# Design review: an antibody Fv against Vibrio ferredoxin-1

Target, Vibrio ferredoxin-1: MIHTVQIVPGDVQFEVTSGQTILSAVMSQNIAWPNRCRVGACGACLGKILQGDVSYDLEPVLSERERLEGWVFACLATPQSDIVLTLEG

Starting Fv: VH: QVQLQQSGPGLVKPSQTLSLTCGISGDSITNGINILNWLRQSPSRGLEWLGRTTVYETIYNDYAVSMKSRITINPDTSRNQFSLQLNSVTPEDTAVYYCARDGYFPDTGRLGYFGVWGRGTLVTVSS VL: QSVLTQPPSASGTPGQRVTISCSGSSSNIGRLAVNWYQQVPGKPPKLLIYYDDRRPSGVSDRFSGSKSGTSASLAISGLQSEDEADYYCEALDSRLSEDVFGGGTKLTVL

Here is the predicted structure of the unmutated complex.
């Protein structure tokens, strides 16, 4: 399955293929995305989902409150739907 | 309490490979997530991050762009160490080299700072 | 040339308050957290402030950090002779995908 991720504000969109993380997809397309550890421990890759769902095979350091507020670790997150997110959250 | 012990030669000839090792005591680098860094400091360049190895279920190595063609950082989990190799050195590589481990901060539950540092190793590159 | 800009020196007298600035850009300080390190001569750097304004256990509340826009500031109140050291700011840069440092500020206690 292929899902579309849209970054707001602005016009950036990209596709994420099955089994690919958001960060992996954005890096393969030379879109700048903050990252450091890439294992869900440091929070540099955090984005905030406004629409859509993700799943994690490897669970990040993310509180239940942060999950409910829409925070996602792009370095581990795989889209389960089309996504709208922001880096400004 | 976690401590870092550095070892390696203090003098290296130009064009040769600089090799340093950093041992970790007080914790295993396979216990949880370990983010292990090399940095250096010189009067002309100040403090520079050179690269890191992130040791977890997946190992990621990241290098500063200026260093990518010459640098290798490897964990050695059996010896609880990680190494720095810098090829083709010049006198401009003369510096104090530091290893550092990211610190864990309970109020965030996250890593991301140079929390524990080795004592430093002065490496002079000279013929 | 350091990616983050700090004044090369600062000074104060015992008991006074001093501030050290750190100027960056939207790709680092403007988006990501700033850390500060203290380095006493002959020793490695020591974490002083993380996440812009937080202190690790064991760091005096005389040290405080703040951030506005693409600039950060370290403040030292009640200046003591032991505070004489070099101070570095640091942040992740999202364009370089690297940790970047300021050039350091040598603090002299007069």
């Amino acid at each position: 399955m292929i899902h579309t991720v849209q970054i707001v504000p602005g016009d950036v969109q990209f596709e994420v293929t099955s089994g690919q993380t958001i960060l992996s997809a954005v890096m393969s397309q030379n879109i700048a995305w903050p990252n450091r550890c890439r294992v869900g421990a440091c929070g540099a890759c955090l984005g905030k989902i406004l629409q859509g769902d993700v799943s994690y095979d490897l669970e990040p350091v993310l509180s239940e409150r942060e999950r409910l507020e829409g925070w996602v670790f792009a370095c581990l997150a795989t889209p389960q739907s089309d996504i709208v997110l922001t880096l400004e959250g | 309490q976690v401590q870092l012990q550095q070892s390696g030669p203090g003098l290296v000839k130009p064009s040769q490979t600089l090799s340093l090792t950093c041992g970790i005591s007080g914790d295993s680098i396979t216990n949880g997530i370990n983010i292990l860094n090399w940095l250096r400091q010189s009067p002309s360049r100040g403090l520079e991050w050179l690269g890191r190895t992130t040791v977890y279920e997946t190992i990621y190595n990241d290098y500063a762009v200026s260093m990518k063609s010459r640098i290798t950082i490897n964990p050695d989990t059996s010896r609880n160490q990680f190494s720095l190799q810098l090829n083709s050195v010049t006198p401009e590589d003369t510096a104090v080299y530091y290893c550092a481990r990211d610190g864990y901060f309970p109020d965030t539950g996250r890593l991301g700072y140079f929390g524990v540092w080795g004592r430093g190793t002065l490496v002079t590159v000279s013929s | 040339q350091s990616v983050l800009t700090q004044p090369p020196s600062a000074s104060g007298t015992p008991g006074q308050r001093v501030t050290i600035s750190c100027s960056g850009s939207s790709s680092n300080i403007g988006r990501l957290a700033v850390n500060w390190y203290q380095q006493v001569p002959g020793k490695p750097p020591k974490l002083l402030i993380y996440y812009d304004d937080r202190r690790p256990s064991g760091v005096s509340d005389r040290f405080s950090g703040s951030k506005s826009g693409t600039s950060a500031s370290l403040a030292i109140s009640g200046l003591q002779s032991e505070d004489e050291a070099d101070y570095y700011c640091e942040a992740l840069d999202s364009r370089l995908s690297e940790d970047v440092f300021g050039g350091g500020t040598k603090l002299t206690v007069l």

The site is mostly loop, centered on target residues Pro34 to Cys42, with Leu58, Val61 and the helical Glu66 alongside. Antibody residues are labelled heavy or light and numbered sequentially along each chain; unlabelled residues belong to the target.

At the start, heavy Asp102 and light Asp99 form salt bridges with Arg36, heavy Asp62 pairs with Arg38, and heavy Arg110 reaches Glu66. Side chains from CDR-H1 and CDR-H2 gather around Val39. All structures and outcomes here are computed predictions, with no binding measured.

## Trial 1

Heavy Y56F/light D99E is computed to be neutral, so the parent sequence, meaning the best design so far, stays. Light Glu99 keeps the salt bridge to Arg36, suggesting room for a longer acid. Heavy Phe56 still touches Val39 but leaves Leu58, and heavy Thr54 loses Val39.

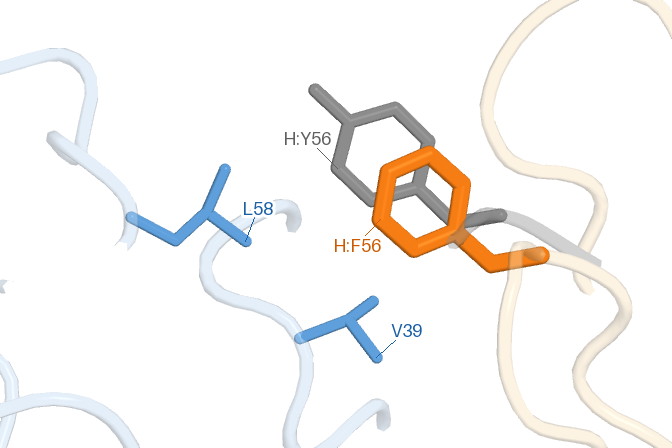
Heavy Y56F near Val39 and Leu58, with the old side chain gray, the new one orange and target residues blue. These views use one predicted model apiece and draw its polar contacts as dashes; a bond that most other predictions lack is treated as absent in the text.

## Trial 2

Heavy Y56D/heavy R110Y/light D99V is expected to hurt greatly and is discarded. The complex cannot be placed reliably, so the new contacts are unknown. Plausibly, it suffers from removing charged partners of Glu66 and Arg36 while putting an acid beside nonpolar Val39 and Leu58.

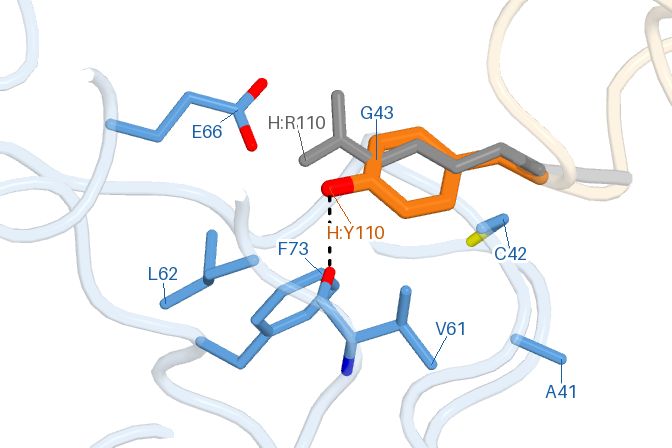
Heavy R110Y with Cys42, Val61 and Glu66.

## Trial 3

Heavy R52S/light L92S is computed to be unfavorable and is dropped. Heavy Arg52 lies against Arg36 despite their like charges, and serine gives up that contact, while light Ser92 still reaches Arg36. CDR-H2 gains contacts at Leu58 and Glu59, but heavy Ile33 and heavy Tyr56 leave Val39, and heavy Ile35 leaves Cys37. The smaller side chains may support the central loop less well.

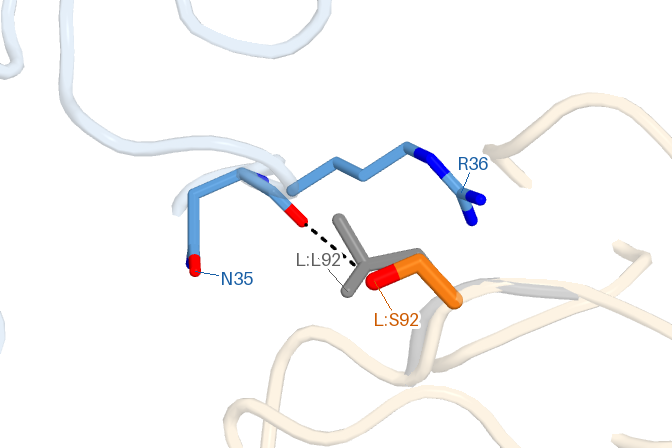
Light L92S by Asn35 and Arg36, with the old binder overlaid on the new pose.

## Trial 4

With heavy I35L/heavy R110H, the prediction is unfavorable and the parent sequence stands. Heavy Leu35 still meets Cys37. Heavy His110 retains the hydrogen bond to the Val61 backbone but loses Ala41 and the Glu66 salt bridge, a likely cost of a shorter, mostly uncharged side chain.

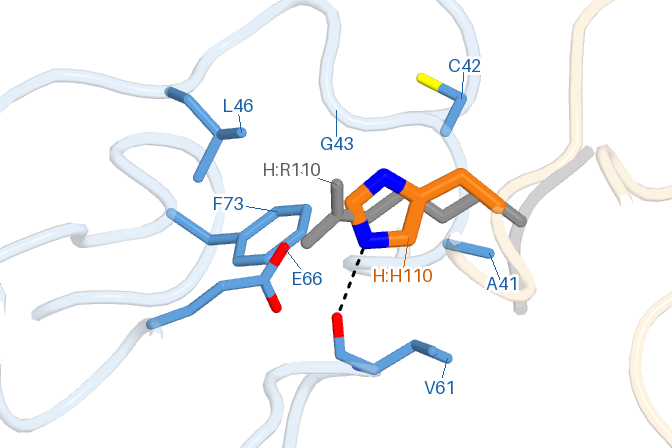
Heavy R110H among Ala41, Cys42, Val61 and Glu66.

## Trial 5

Little change is expected from heavy Y60R/light R31S, which is not adopted. Heavy Arg60 keeps the tyrosine's contact with Val39 but not with Arg38, and light Ser31 gives up Pro34. The lost contacts appear dispensable in this combination.

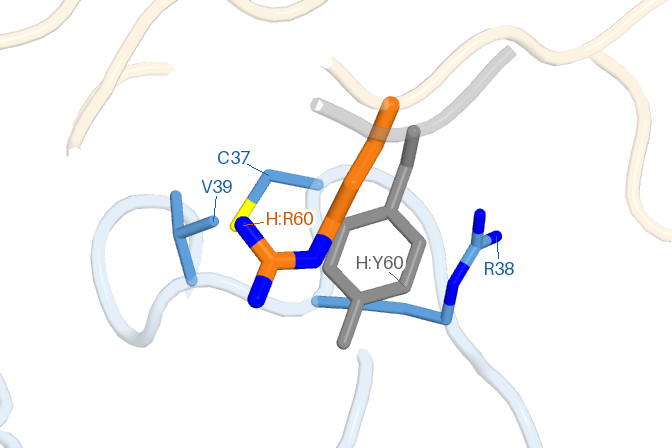
Heavy Y60R beside Cys37, Arg38 and Val39.

## Trial 6

Heavy Y60P/light L92F is expected to hurt and is set aside. Light Phe92 extends its contact from Arg36 to Asn35 and Ala44. Heavy Pro60 trades the tyrosine's packing against Arg38 and Val39 for a backbone hydrogen bond to Arg38. Heavy Thr54 also loses Val39 and heavy Tyr56 loses Leu58, so proline may distort CDR-H2.

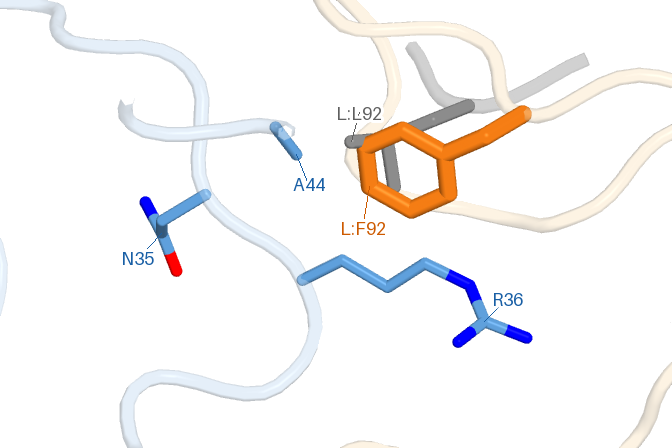
Light L92F with Asn35, Arg36 and Ala44.

## Trial 7

Heavy Y60S/heavy R110G/heavy F114M is computed to be strongly unfavorable and is rejected. No dependable pose emerges. Heavy Phe114 only grazes Arg36 in the parent sequence, so removing the large side chains facing Val39 and Glu66 seems the likelier cause.

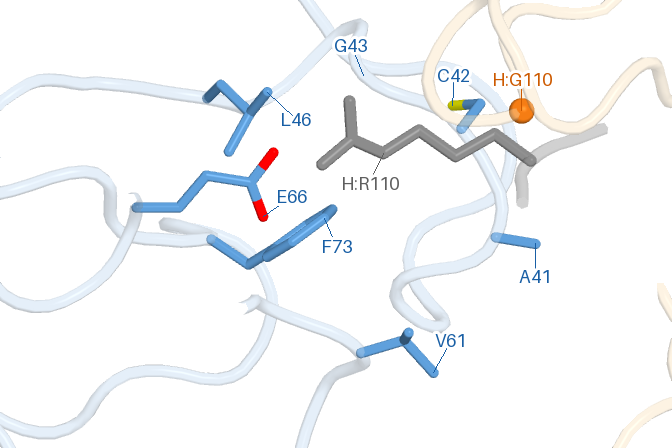
Heavy R110G near Cys42, Val61 and Glu66.

## Trial 8

Heavy F114Y/light R31K/light L32N is expected to help, and the result becomes the parent sequence. Both light positions release Pro34: light Lys31 now hydrogen-bonds to the Leu87 backbone, while light Asn32 has no stable contact. Heavy Tyr114 remains marginal to Arg36.

Elsewhere, light Ser97 gains a hydrogen bond to the Asn35 backbone, light Leu92 reaches Ala44, and heavy Glu57 meets Leu58. The benefit may come from a reseated light chain satisfying exposed backbone groups, though no single substitution can be credited.

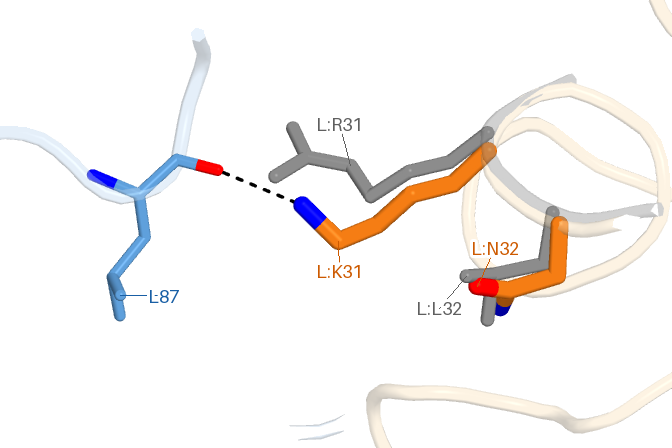
Light R31K/light L32N with Leu87, the old binder superimposed on the new pose.

## Trial 9

A strongly unfavorable result is computed for heavy I35Y/heavy R52S, which is discarded. Heavy Tyr35 touches Arg36 as well as Cys37, but heavy Ser52 and light Leu92 both lose Arg36. Added bulk beside a new gap may fit this loop poorly.

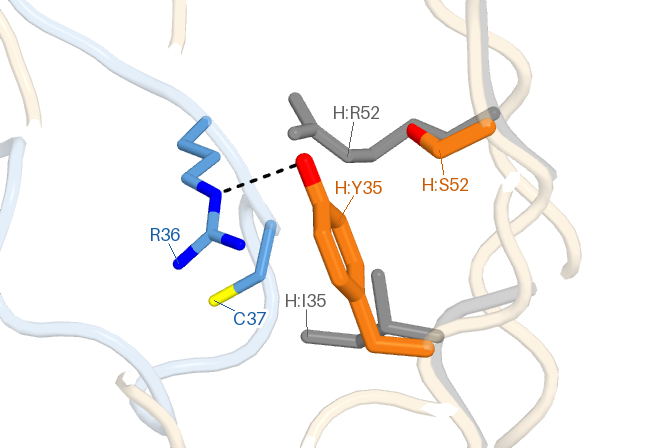
Heavy I35Y/heavy R52S beside Arg36 and Cys37.

## Trial 10

Heavy Y60F/heavy R110Y/heavy L111H is expected to hurt, leaving the parent sequence in place. Heavy Phe60 and heavy His111 preserve their predecessors' contacts. Heavy Tyr110 rests against Cys42 and Gly43, without the Val61 hydrogen bond or Glu66 salt bridge, making it the likeliest source of the loss.

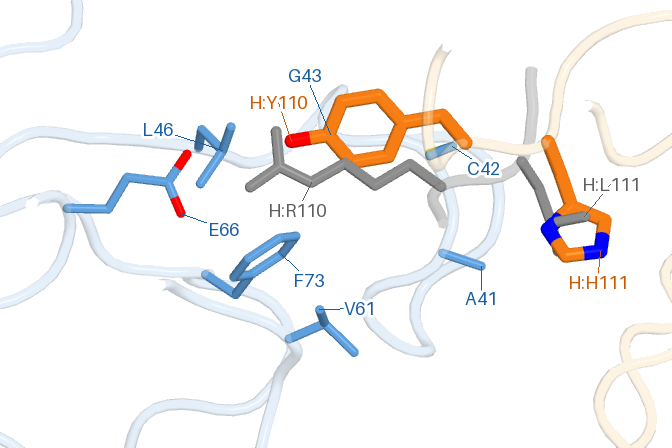
Heavy R110Y/heavy L111H with Ala41, Cys42, Gly43, Val61 and Glu66.

## Trial 11

Heavy G109M/light S97M is computed to be highly unfavorable and is dropped. Heavy Met109, like the glycine, only brushes Val61. Light Met97 exchanges the Asn35 hydrogen bond for contact with Trp33, and light Leu92 loses Ala44. This suggests that a small hydroxyl suits the Asn35 backbone better than a long nonpolar chain.

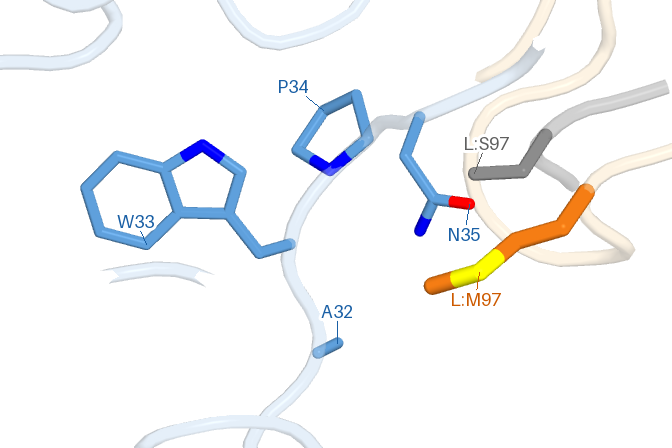
Light S97M along Trp33, Pro34 and Asn35.

## Trial 12

Heavy E57R/light K31F/light D99L is expected to hurt badly and is not kept. Light Leu99 touches Arg36 without balancing its charge, light Phe31 swaps the Leu87 hydrogen bond for contact with Pro34, and heavy Arg57 scarcely reaches Leu58. The lost polar pairings probably outweigh a new hydrogen bond from heavy Arg52 to the Arg36 backbone.

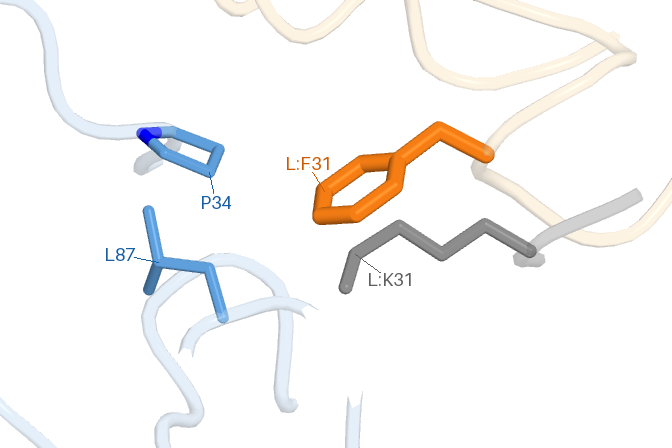
Light K31F with Pro34 and Leu87.

## Trial 13

For heavy Y56F/heavy R110K/heavy G112S, the computed effect is unfavorable, and the parent sequence stays. Heavy Lys110 reproduces the arginine's contacts, including the Glu66 salt bridge. Heavy Phe56 gains Leu58 as heavy Glu57 loses it, and heavy Ser112 stays at the fringe of Arg36. The contacts do not explain this result.

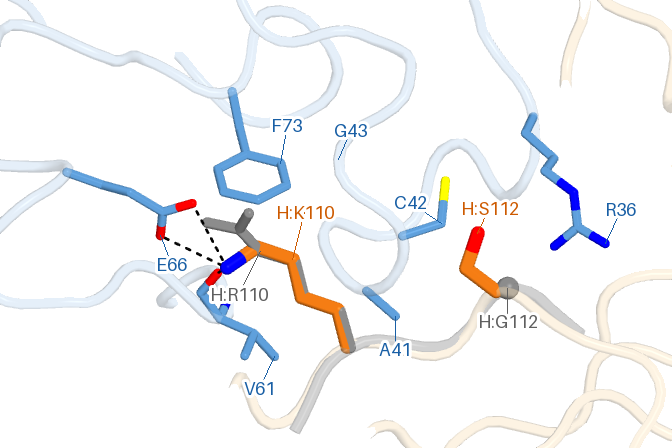
Heavy R110K/heavy G112S near Arg36, Val61, Glu66 and Phe73.

## Trial 14

Heavy R52Y/heavy Y60Q is computed to be very unfavorable and is rejected. Heavy Tyr52 removes a like-charge pairing and hydrogen-bonds to the backbone of Arg36 and Cys37. However, heavy Gln60 only skims Arg38 and Val39, and heavy Thr54 leaves Val39. Poorer cover of that valine may contribute.

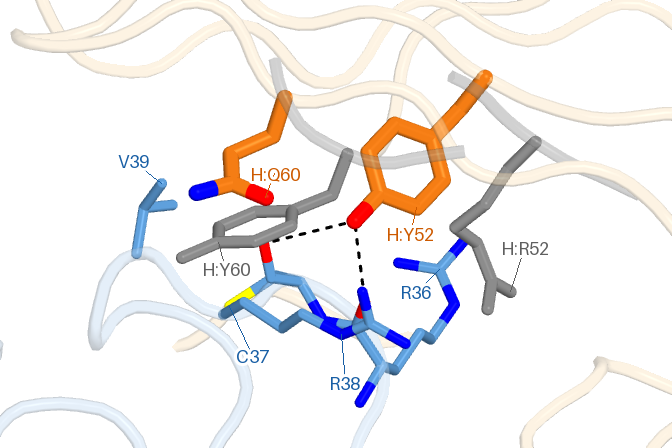
Heavy R52Y/heavy Y60Q along Arg36, Cys37, Arg38 and Val39.

## Trial 15

Heavy G109R/heavy L111M is computed to be favorable and is carried forward. Heavy Arg109 forms a salt bridge with Glu66, where glycine offered almost no contact. Heavy Met111 keeps both the packing and the backbone hydrogen bond with Ala41, while heavy Arg110 loses packing against Ala41 and Val61. The new charge pair is a plausible cause, although the substitutions are not tested separately.

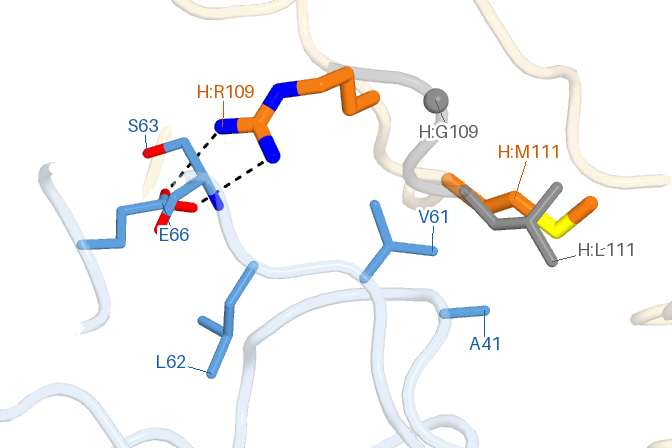
Heavy G109R/heavy L111M with Ala41, Val61 and Glu66.

## The best design and what the target wants

The best design combines heavy G109R/heavy L111M/heavy F114Y with light R31K/light L32N: VH: QVQLQQSGPGLVKPSQTLSLTCGISGDSITNGINILNWLRQSPSRGLEWLGRTTVYETIYNDYAVSMKSRITINPDTSRNQFSLQLNSVTPEDTAVYYCARDGYFPDTRRMGYYGVWGRGTLVTVSS VL: QSVLTQPPSASGTPGQRVTISCSGSSSNIGKNAVNWYQQVPGKPPKLLIYYDDRRPSGVSDRFSGSKSGTSASLAISGLQSEDEADYYCEALDSRLSEDVFGGGTKLTVL

It is computed to be far more favorable than the start, with moderate confidence in the interface.

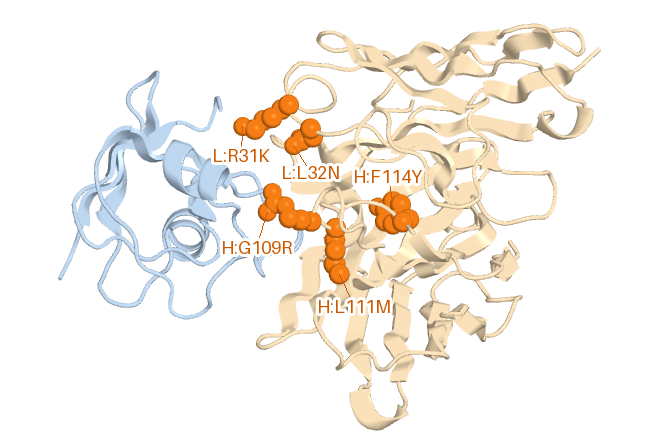
The final complex, with the target pale blue, the binder pale orange and side chains that differ from the start as orange spheres.

The predictions favor acids facing the target's arginines: light Asp99 (or glutamate) and heavy Asp102 at Arg36, and heavy Asp62 at Arg38. Near Glu66 they favor arginines, with heavy Arg109 making the final salt bridge and heavy Arg110 holding the Val61 backbone. Exposed target backbone suits the hydrogen bonds from light Lys31, light Ser97 and the main chain of heavy Met111. Cys37 and Val39 suit nonpolar or aromatic cover from heavy positions 33, 35, 56 and 60, although arginine appears tolerated at the last.

The predictions disfavor designs with nonpolar residues at light 97 or 99, with proline, serine or glutamine at heavy 60, or with heavy Arg110 replaced. They also favor keeping heavy Arg52, despite its positive neighbor Arg36. Because every trial combines substitutions, these preferences remain inferences.